Mutations in a minibinder designed against the transcriptional regulator MraZ

The target was the transcriptional regulator MraZ from Verrucomicrobiota.

Target sequence: MPGLVVKADSMSPFMGEYRHRLEQNRVTLPGRWRQATTTKAFVLALWPVGVDQHLLALPPGWWAKLLSKTSEGELTDDELAATERVLGGSVAWVELDNAGRLALPEHMVSRAGIAGEVVLVGRLDKFELWEPQRYAEVLQESRKIASSVLKRLKI

Starting binder: DTETQKAKLAILLEIFFLQEEGAENPGLSPEDRAEAQAVKEFAREKIQGHSRRMLDAGDITREEYEAVMAAV

This is the structural model for those sequences.
Amino acid sequence: MPGLVVKADSMSPFMGEYRHRLEQNRVTLPGRWRQATTTKAFVLALWPVGVDQHLLALPPGWWAKLLSKTSEGELTDDELAATERVLGGSVAWVELDNAGRLALPEHMVSRAGIAGEVVLVGRLDKFELWEPQRYAEVLQESRKIASSVLKRLKI
Amino acid sequence: DTETQKAKLAILLEIFFLQEEGAENPGLSPEDRAEAQAVKEFAREKIQGHSRRMLDAGDITREEYEAVMAAV
């Protein structure tokens, strides 16, 4: 294989939700996630752009998939959103340390409102980091919107 | 259309430069820099193909095409 192909050890390494303590701007990634991929570096982004509601962590395999779809086909809404972050957002390269902790830039942590604890939310080929109360509020609002949409469709 | 293809080219270029930043980042291990380099090279390949198709379709000028090729 050419050195251009980047593959995760698993196609969907990031599943589940985990709550961890943020210590000195470092957060431990779940062992299951670390076992599912050999990747130790990510592009970290504030999302949504201009809102900074949470952090999004994008591994190399995600970028490789985006490159393929951008040149060959239609982008999904999620792929377009990540593209917008590349074009206009605050991003940083971050790496897991030898203890399996991800070092988060202080300014990104501050803007995302994360302080003592962080919720790590798996999104299969990427993951998110959230302030826990903010995450709970967004989940509640999402359930309200979904319920409203289902009602309109059934009418 | 031409604007859609230009938007796609811009996306590919931004990914290329982001990966270049990673590939040259002394804060990353040699292994992680190499992985970023591999994604950068994949991005270059896609940029070259996409920009050539745009040139052939008349979506960019030869000058624009050559500028892209020189940048990557």

All structures and effects on binding described here were computed, and none was measured.

The first step put arginine in place of Glu21 and proline in place of Ala43 in the starting binder, which served as the reference. These residues had touched the target's Trp93 and Leu67, respectively. Taken together, the mutations appeared to strongly disfavor predicted binding, and the binder could not be placed reliably. Proline may have disrupted the second helix, although its effect was not separated from that of arginine.

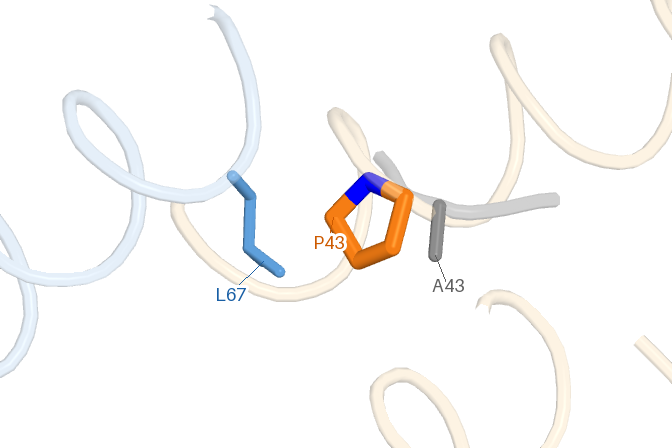
Proline in place of Ala43 beside the target's Leu67, with the old side chain in gray, the new one in orange and target residues in blue. The close-ups each come from a single predicted structure, whose polar contacts are dashed; only those that persist from model to model count as bonds in the text.

Step 2 introduced methionine in place of Leu18 and glutamate in place of Asp32. Leu18 had packed against the target's Val43 and Trp63 and formed a backbone hydrogen bond with Trp93, while Asp32 lay against Lys40, Ala41 and the like-charged Glu95. Relative to the reference, the pair was predicted to be highly detrimental. No dependable binding arrangement emerged, leaving the cause unclear.

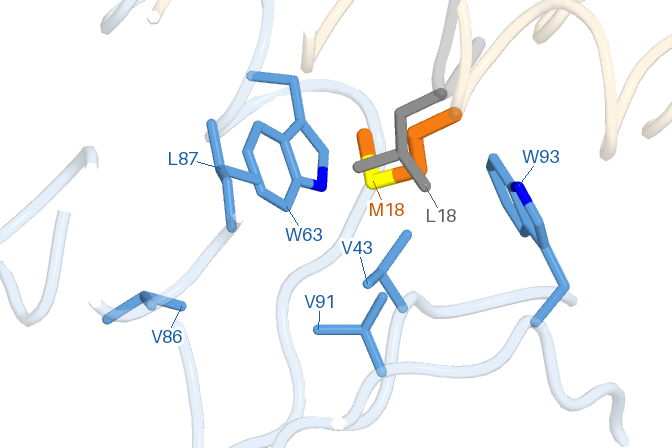
Methionine in place of Leu18, with the target's Val43, Trp63 and Trp93.

Step 3 placed methionine in place of Gln19, a first-helix residue resting on the target's Trp93. Checked in silico, it looked like a large upgrade and became the reference. Met19 reached both Trp63 and Trp93, while the binder's Ile15 gained Leu87 and its Val39 gained Trp63 and Ala64. A flexible, nonpolar side chain probably suited these aromatic rings better than a polar amide.

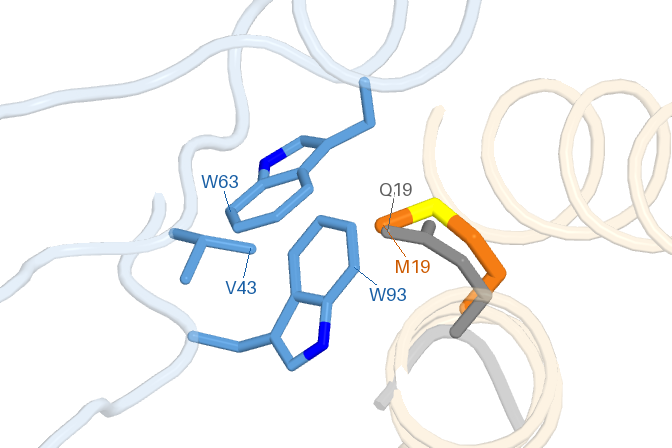
Methionine in place of Gln19, with the target's Val43, Trp63 and Trp93.

Step 4 combined phenylalanine in place of Leu18, which sat on the target's Val43 and Trp63, with leucine in place of Ala43, which faced Leu67. Predicted affinity fell sharply, and the modelled complex was uncertain. Both mutations added bulk, so either could have crowded the interface.

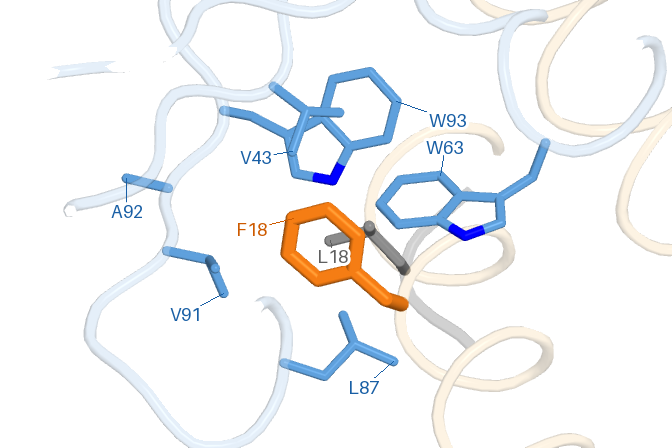
Phenylalanine in place of Leu18, near the target's Val43, Trp63 and Trp93.

Step 5 tested methionine in place of Leu12, which contacted the target's Leu67, Thr70 and Ser71. With it, the modelled binder appeared to bind more tightly, and the mutation was carried forward. Met12 had the same partners, so the contacts did not explain the gain, though an unbranched chain may have fitted them more easily.

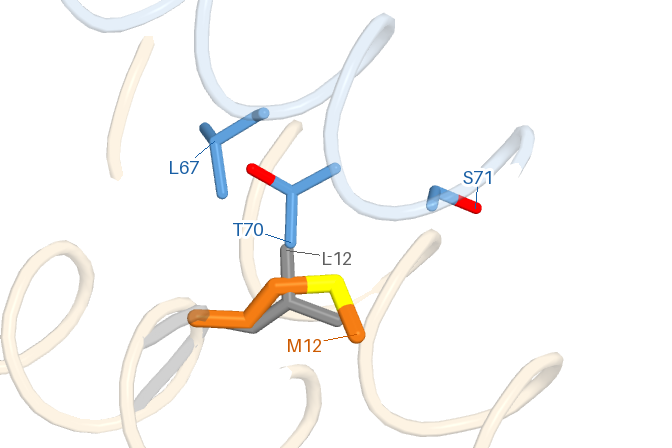
Methionine in place of Leu12, with the target's Leu67, Thr70 and Ser71.

Step 6 used valine in place of Ile15 and isoleucine in place of Leu18. Ile15 had touched the target's Trp63, Leu66, Leu67 and Leu87, and Leu18 its Val43, Trp63 and Trp93. Taken together, the mutations appeared neutral for predicted binding and were not retained. Ile18 preserved the leucine's interactions. Val15 lost Leu66 and Leu87, but the binder's Ile11 picked up Leu66, perhaps compensating.

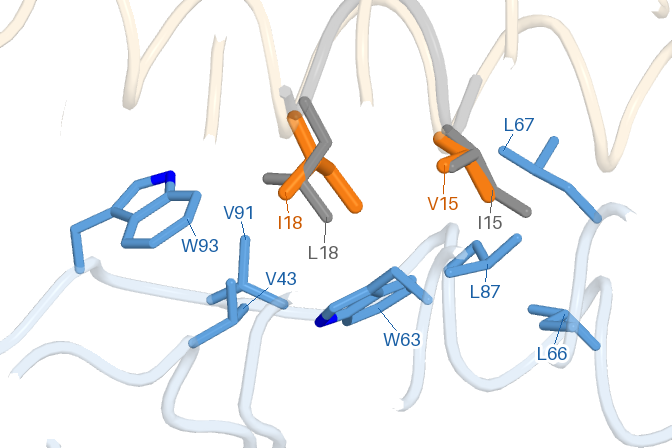
Isoleucine in place of Leu18 and valine in place of Ile15, with the target's Val43, Trp63, Leu66, Leu67, Leu87 and Trp93.

Step 7 brought glutamine in place of Lys8 and isoleucine in place of Ala43, previously against the target's Thr70 and Leu67, respectively. The pair was likely, by prediction, to bind far less well than the reference. Gln8 moved to Glu74 and Leu75, hydrogen bonding to the latter's backbone. Ile43 kept Leu67, but the binder's Ile11 and Met12 both left Thr70, and Met12 also left Leu67. The new contacts seemingly did not repay this lost packing.

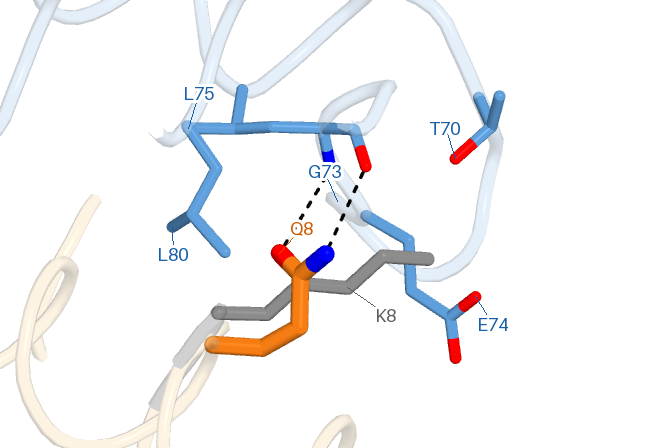
Glutamine in place of Lys8, with the target's Thr70, Glu74 and Leu75.

Step 8 put leucine in place of Ala38, a second-helix residue touching Leu4 near the target's N-terminus. The computed result looked like a wash, and the reference stood. Leu38 made no persistent target contact, suggesting a peripheral position.

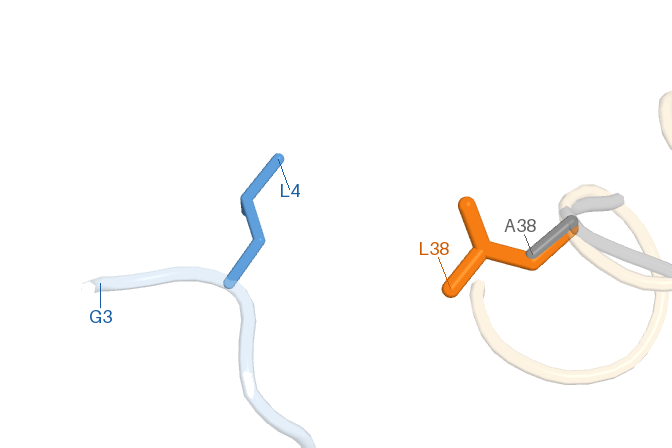
Leucine in place of Ala38, with the target's Gly3 and Leu4.

Step 9 tried tyrosine in place of Ala38, again the neighbor of the target's Leu4. Predicted affinity stayed about the same, and alanine was kept. The ring also found no lasting partner, consistent with this position contributing little.

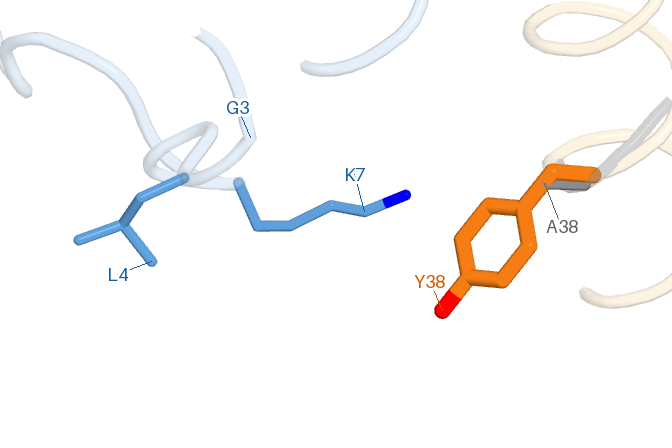
Tyrosine in place of Ala38, with the target's Gly3, Leu4 and Lys7.

Step 10 paired arginine in place of Lys8, which lay on the target's Thr70, with phenylalanine in place of His50, which only grazed Ser71. With these mutations, the modelled binder appeared to bind about as tightly, and neither was adopted. Arg8 retained Thr70 and reached Leu80, and Phe50 settled against Ser71. These additions were presumably minor or offset each other.

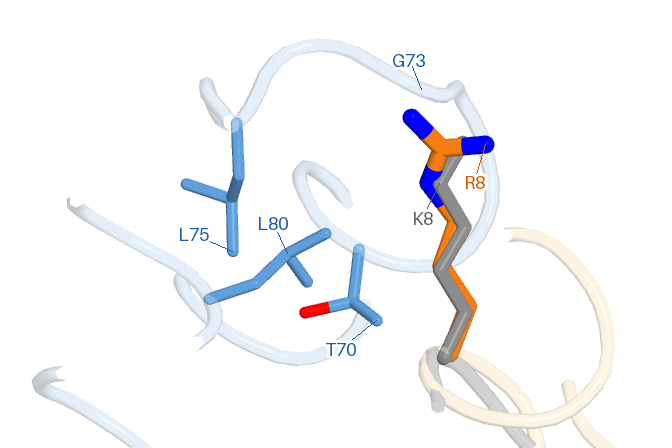
Arginine in place of Lys8, with the target's Thr70, Leu75 and Leu80.

Step 11 introduced alanine in place of Ser29 and proline in place of Phe42. Ser29, in the loop between the helices, had hydrogen bonded to the target's Glu95 through both backbone and side chain, and Phe42 had covered Ala64 and Leu67. Together the mutations appeared binding-neutral in the prediction, leaving the reference unchanged. Ala29 kept the backbone bond. Pro42 scarcely reached Leu67, but the binder's Lys46 packed there and hydrogen bonded to Ser71, possibly making up the difference.

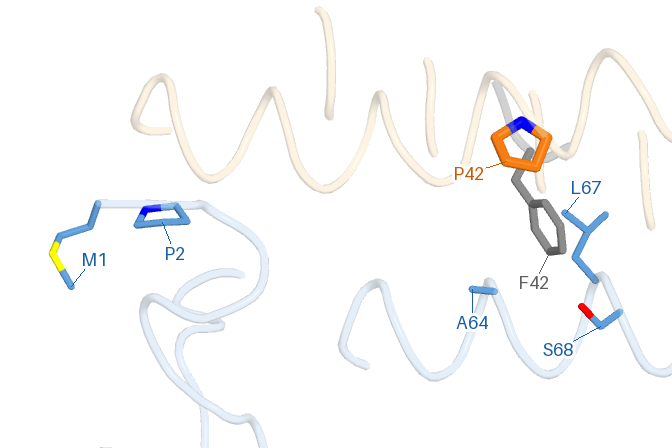
Proline in place of Phe42, with the target's Ala64, Leu67 and Ser68.

Step 12 examined glutamate in place of Asp32 alone. The aspartate had rested on the target's Lys40 and Ala41, close to Glu95. Relative to the reference, the mutation was predicted to be strongly detrimental. Glu32 only brushed Ala41 and Pro60, the binder's Ser29 lost its bonds to Glu95, and Val39 left Pro60. A new hydrogen bond from the binder's Thr4 to Asp77 did not compensate. The longer acid probably fitted poorly beside the target's own carboxylate, and might alone have accounted for the result of step 2.

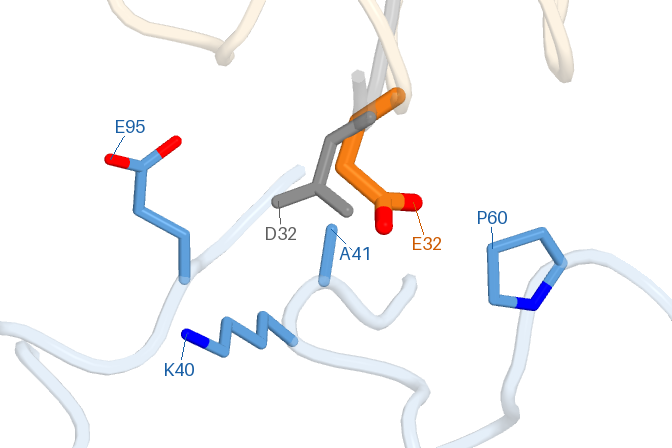
Glutamate in place of Asp32, with the target's Lys40, Ala41, Pro60 and Glu95.

Step 13 combined phenylalanine in place of Leu28, a loop residue on the target's Ala41, Trp93 and Glu95, with alanine in place of Phe42, the partner of Ala64 and Leu67. In silico, this looked like an even trade and was set aside. Phe28 held the leucine's contacts, whereas Ala42 hardly met Leu67. As in step 11, the ring at position 42 seemed dispensable.

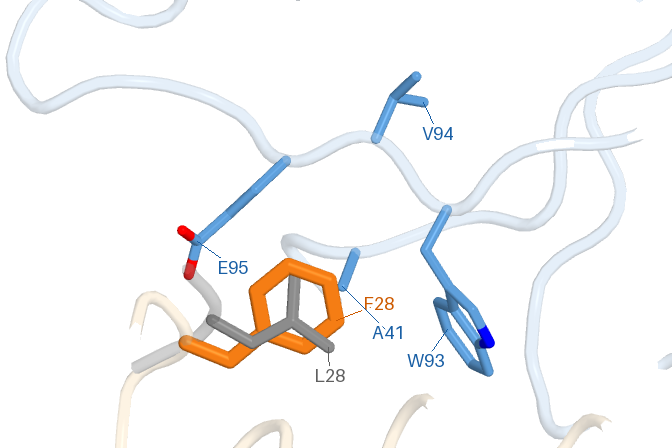
Phenylalanine in place of Leu28, with the target's Ala41, Trp93 and Glu95.

Step 14 put isoleucine in place of both Met12 and Met19. The former had touched the target's Leu67, Thr70 and Ser71, and the latter Trp63 and Trp93. Predicted affinity dropped steeply. The binder docked differently, with Ile12 on Val86 and Ile19 on Trp47. Branching near the backbone may have prevented the original fit at either site.

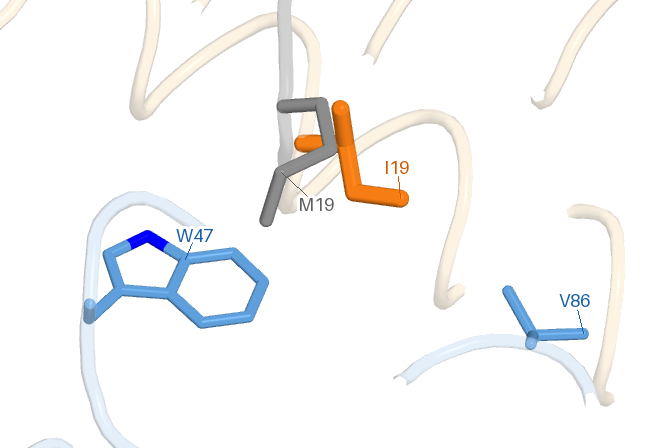
Isoleucine in place of Met19 near the target's Trp47 and Val86, with the old binder laid onto the new pose.

Step 15 tested serine in place of Asp32, beside the target's Lys40, Ala41 and Glu95, along with phenylalanine in place of His50, at the edge of Ser71. With both, the modelled binder appeared to bind more tightly and became the reference. Ser32 hydrogen bonded to Glu95, and Phe50 packed against Ser71. Exchanging charge repulsion for a hydrogen bond was a plausible explanation, particularly as Phe50 had brought no net gain in step 10, but neither mutation was tested alone.

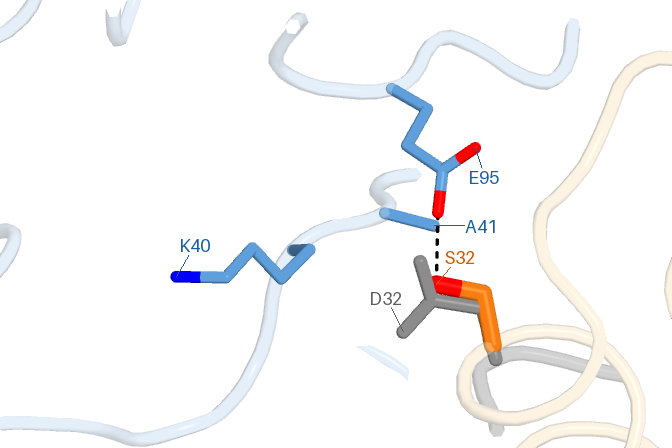
Serine in place of Asp32, with the target's Lys40, Ala41 and Glu95.

Step 16 introduced leucine in place of Gly22, which had marginal contact with the target's Trp93, and glutamine in place of Leu28, which lay on Trp93 and Glu95. Taken together, they appeared to disfavor predicted binding and were dropped. Both new residues packed against Trp93, and Gln28 hydrogen bonded to it. However, the binder's Leu18 lost its backbone bond to Trp93, Glu21 left that residue, and Glu14 left Leu87, suggesting that the first helix had been displaced.

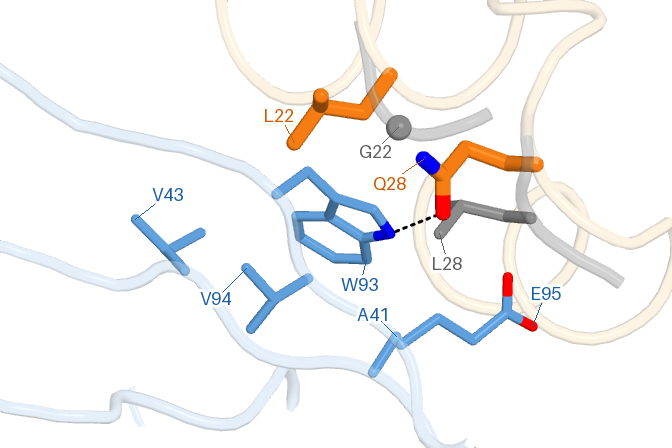
Glutamine in place of Leu28 and leucine in place of Gly22, with the target's Ala41, Val43, Trp93 and Glu95.

The best design overall was that of step 15, carrying Met12, Met19, Ser32 and Phe50. Its interface was modelled with confidence, and its predicted binding was far better than that of the starting binder.

Final binder: DTETQKAKLAIMLEIFFLMEEGAENPGLSPESRAEAQAVKEFAREKIQGFSRRMLDAGDITREEYEAVMAAV

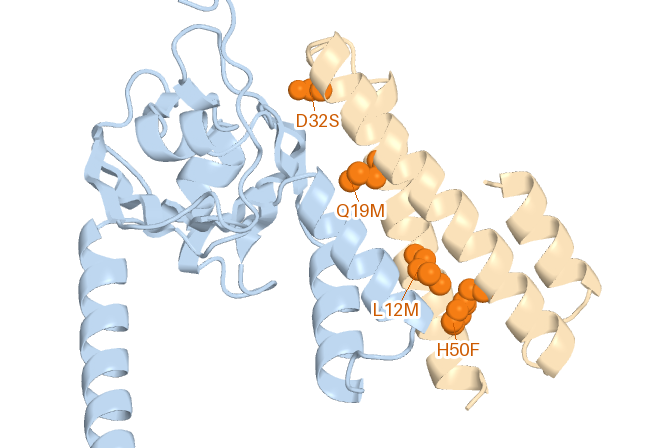
The final complex, with the target in pale blue, the binder in pale orange and side chains that differ from the start as orange spheres.

The predictions favored nonpolar coverage of the target's Trp63, Leu67 and Trp93. On the binder, this meant methionine at positions 19 and 12, branched aliphatic residues at 15 and 18, and support from Val39. They also favored a hydrophobic residue at 28, an intact backbone bond from residue 18 to Trp93, and, in combination with Phe50, a small uncharged hydrogen bond donor at 32 facing the target's Glu95. Positions 38 and 42 were tolerant. The clearest thing to avoid was glutamate at 32. Larger residues or proline at 43, phenylalanine at 18, isoleucine at 12 and 19, and leucine at 22 with glutamine at 28 were also disfavored, although only as parts of paired mutations.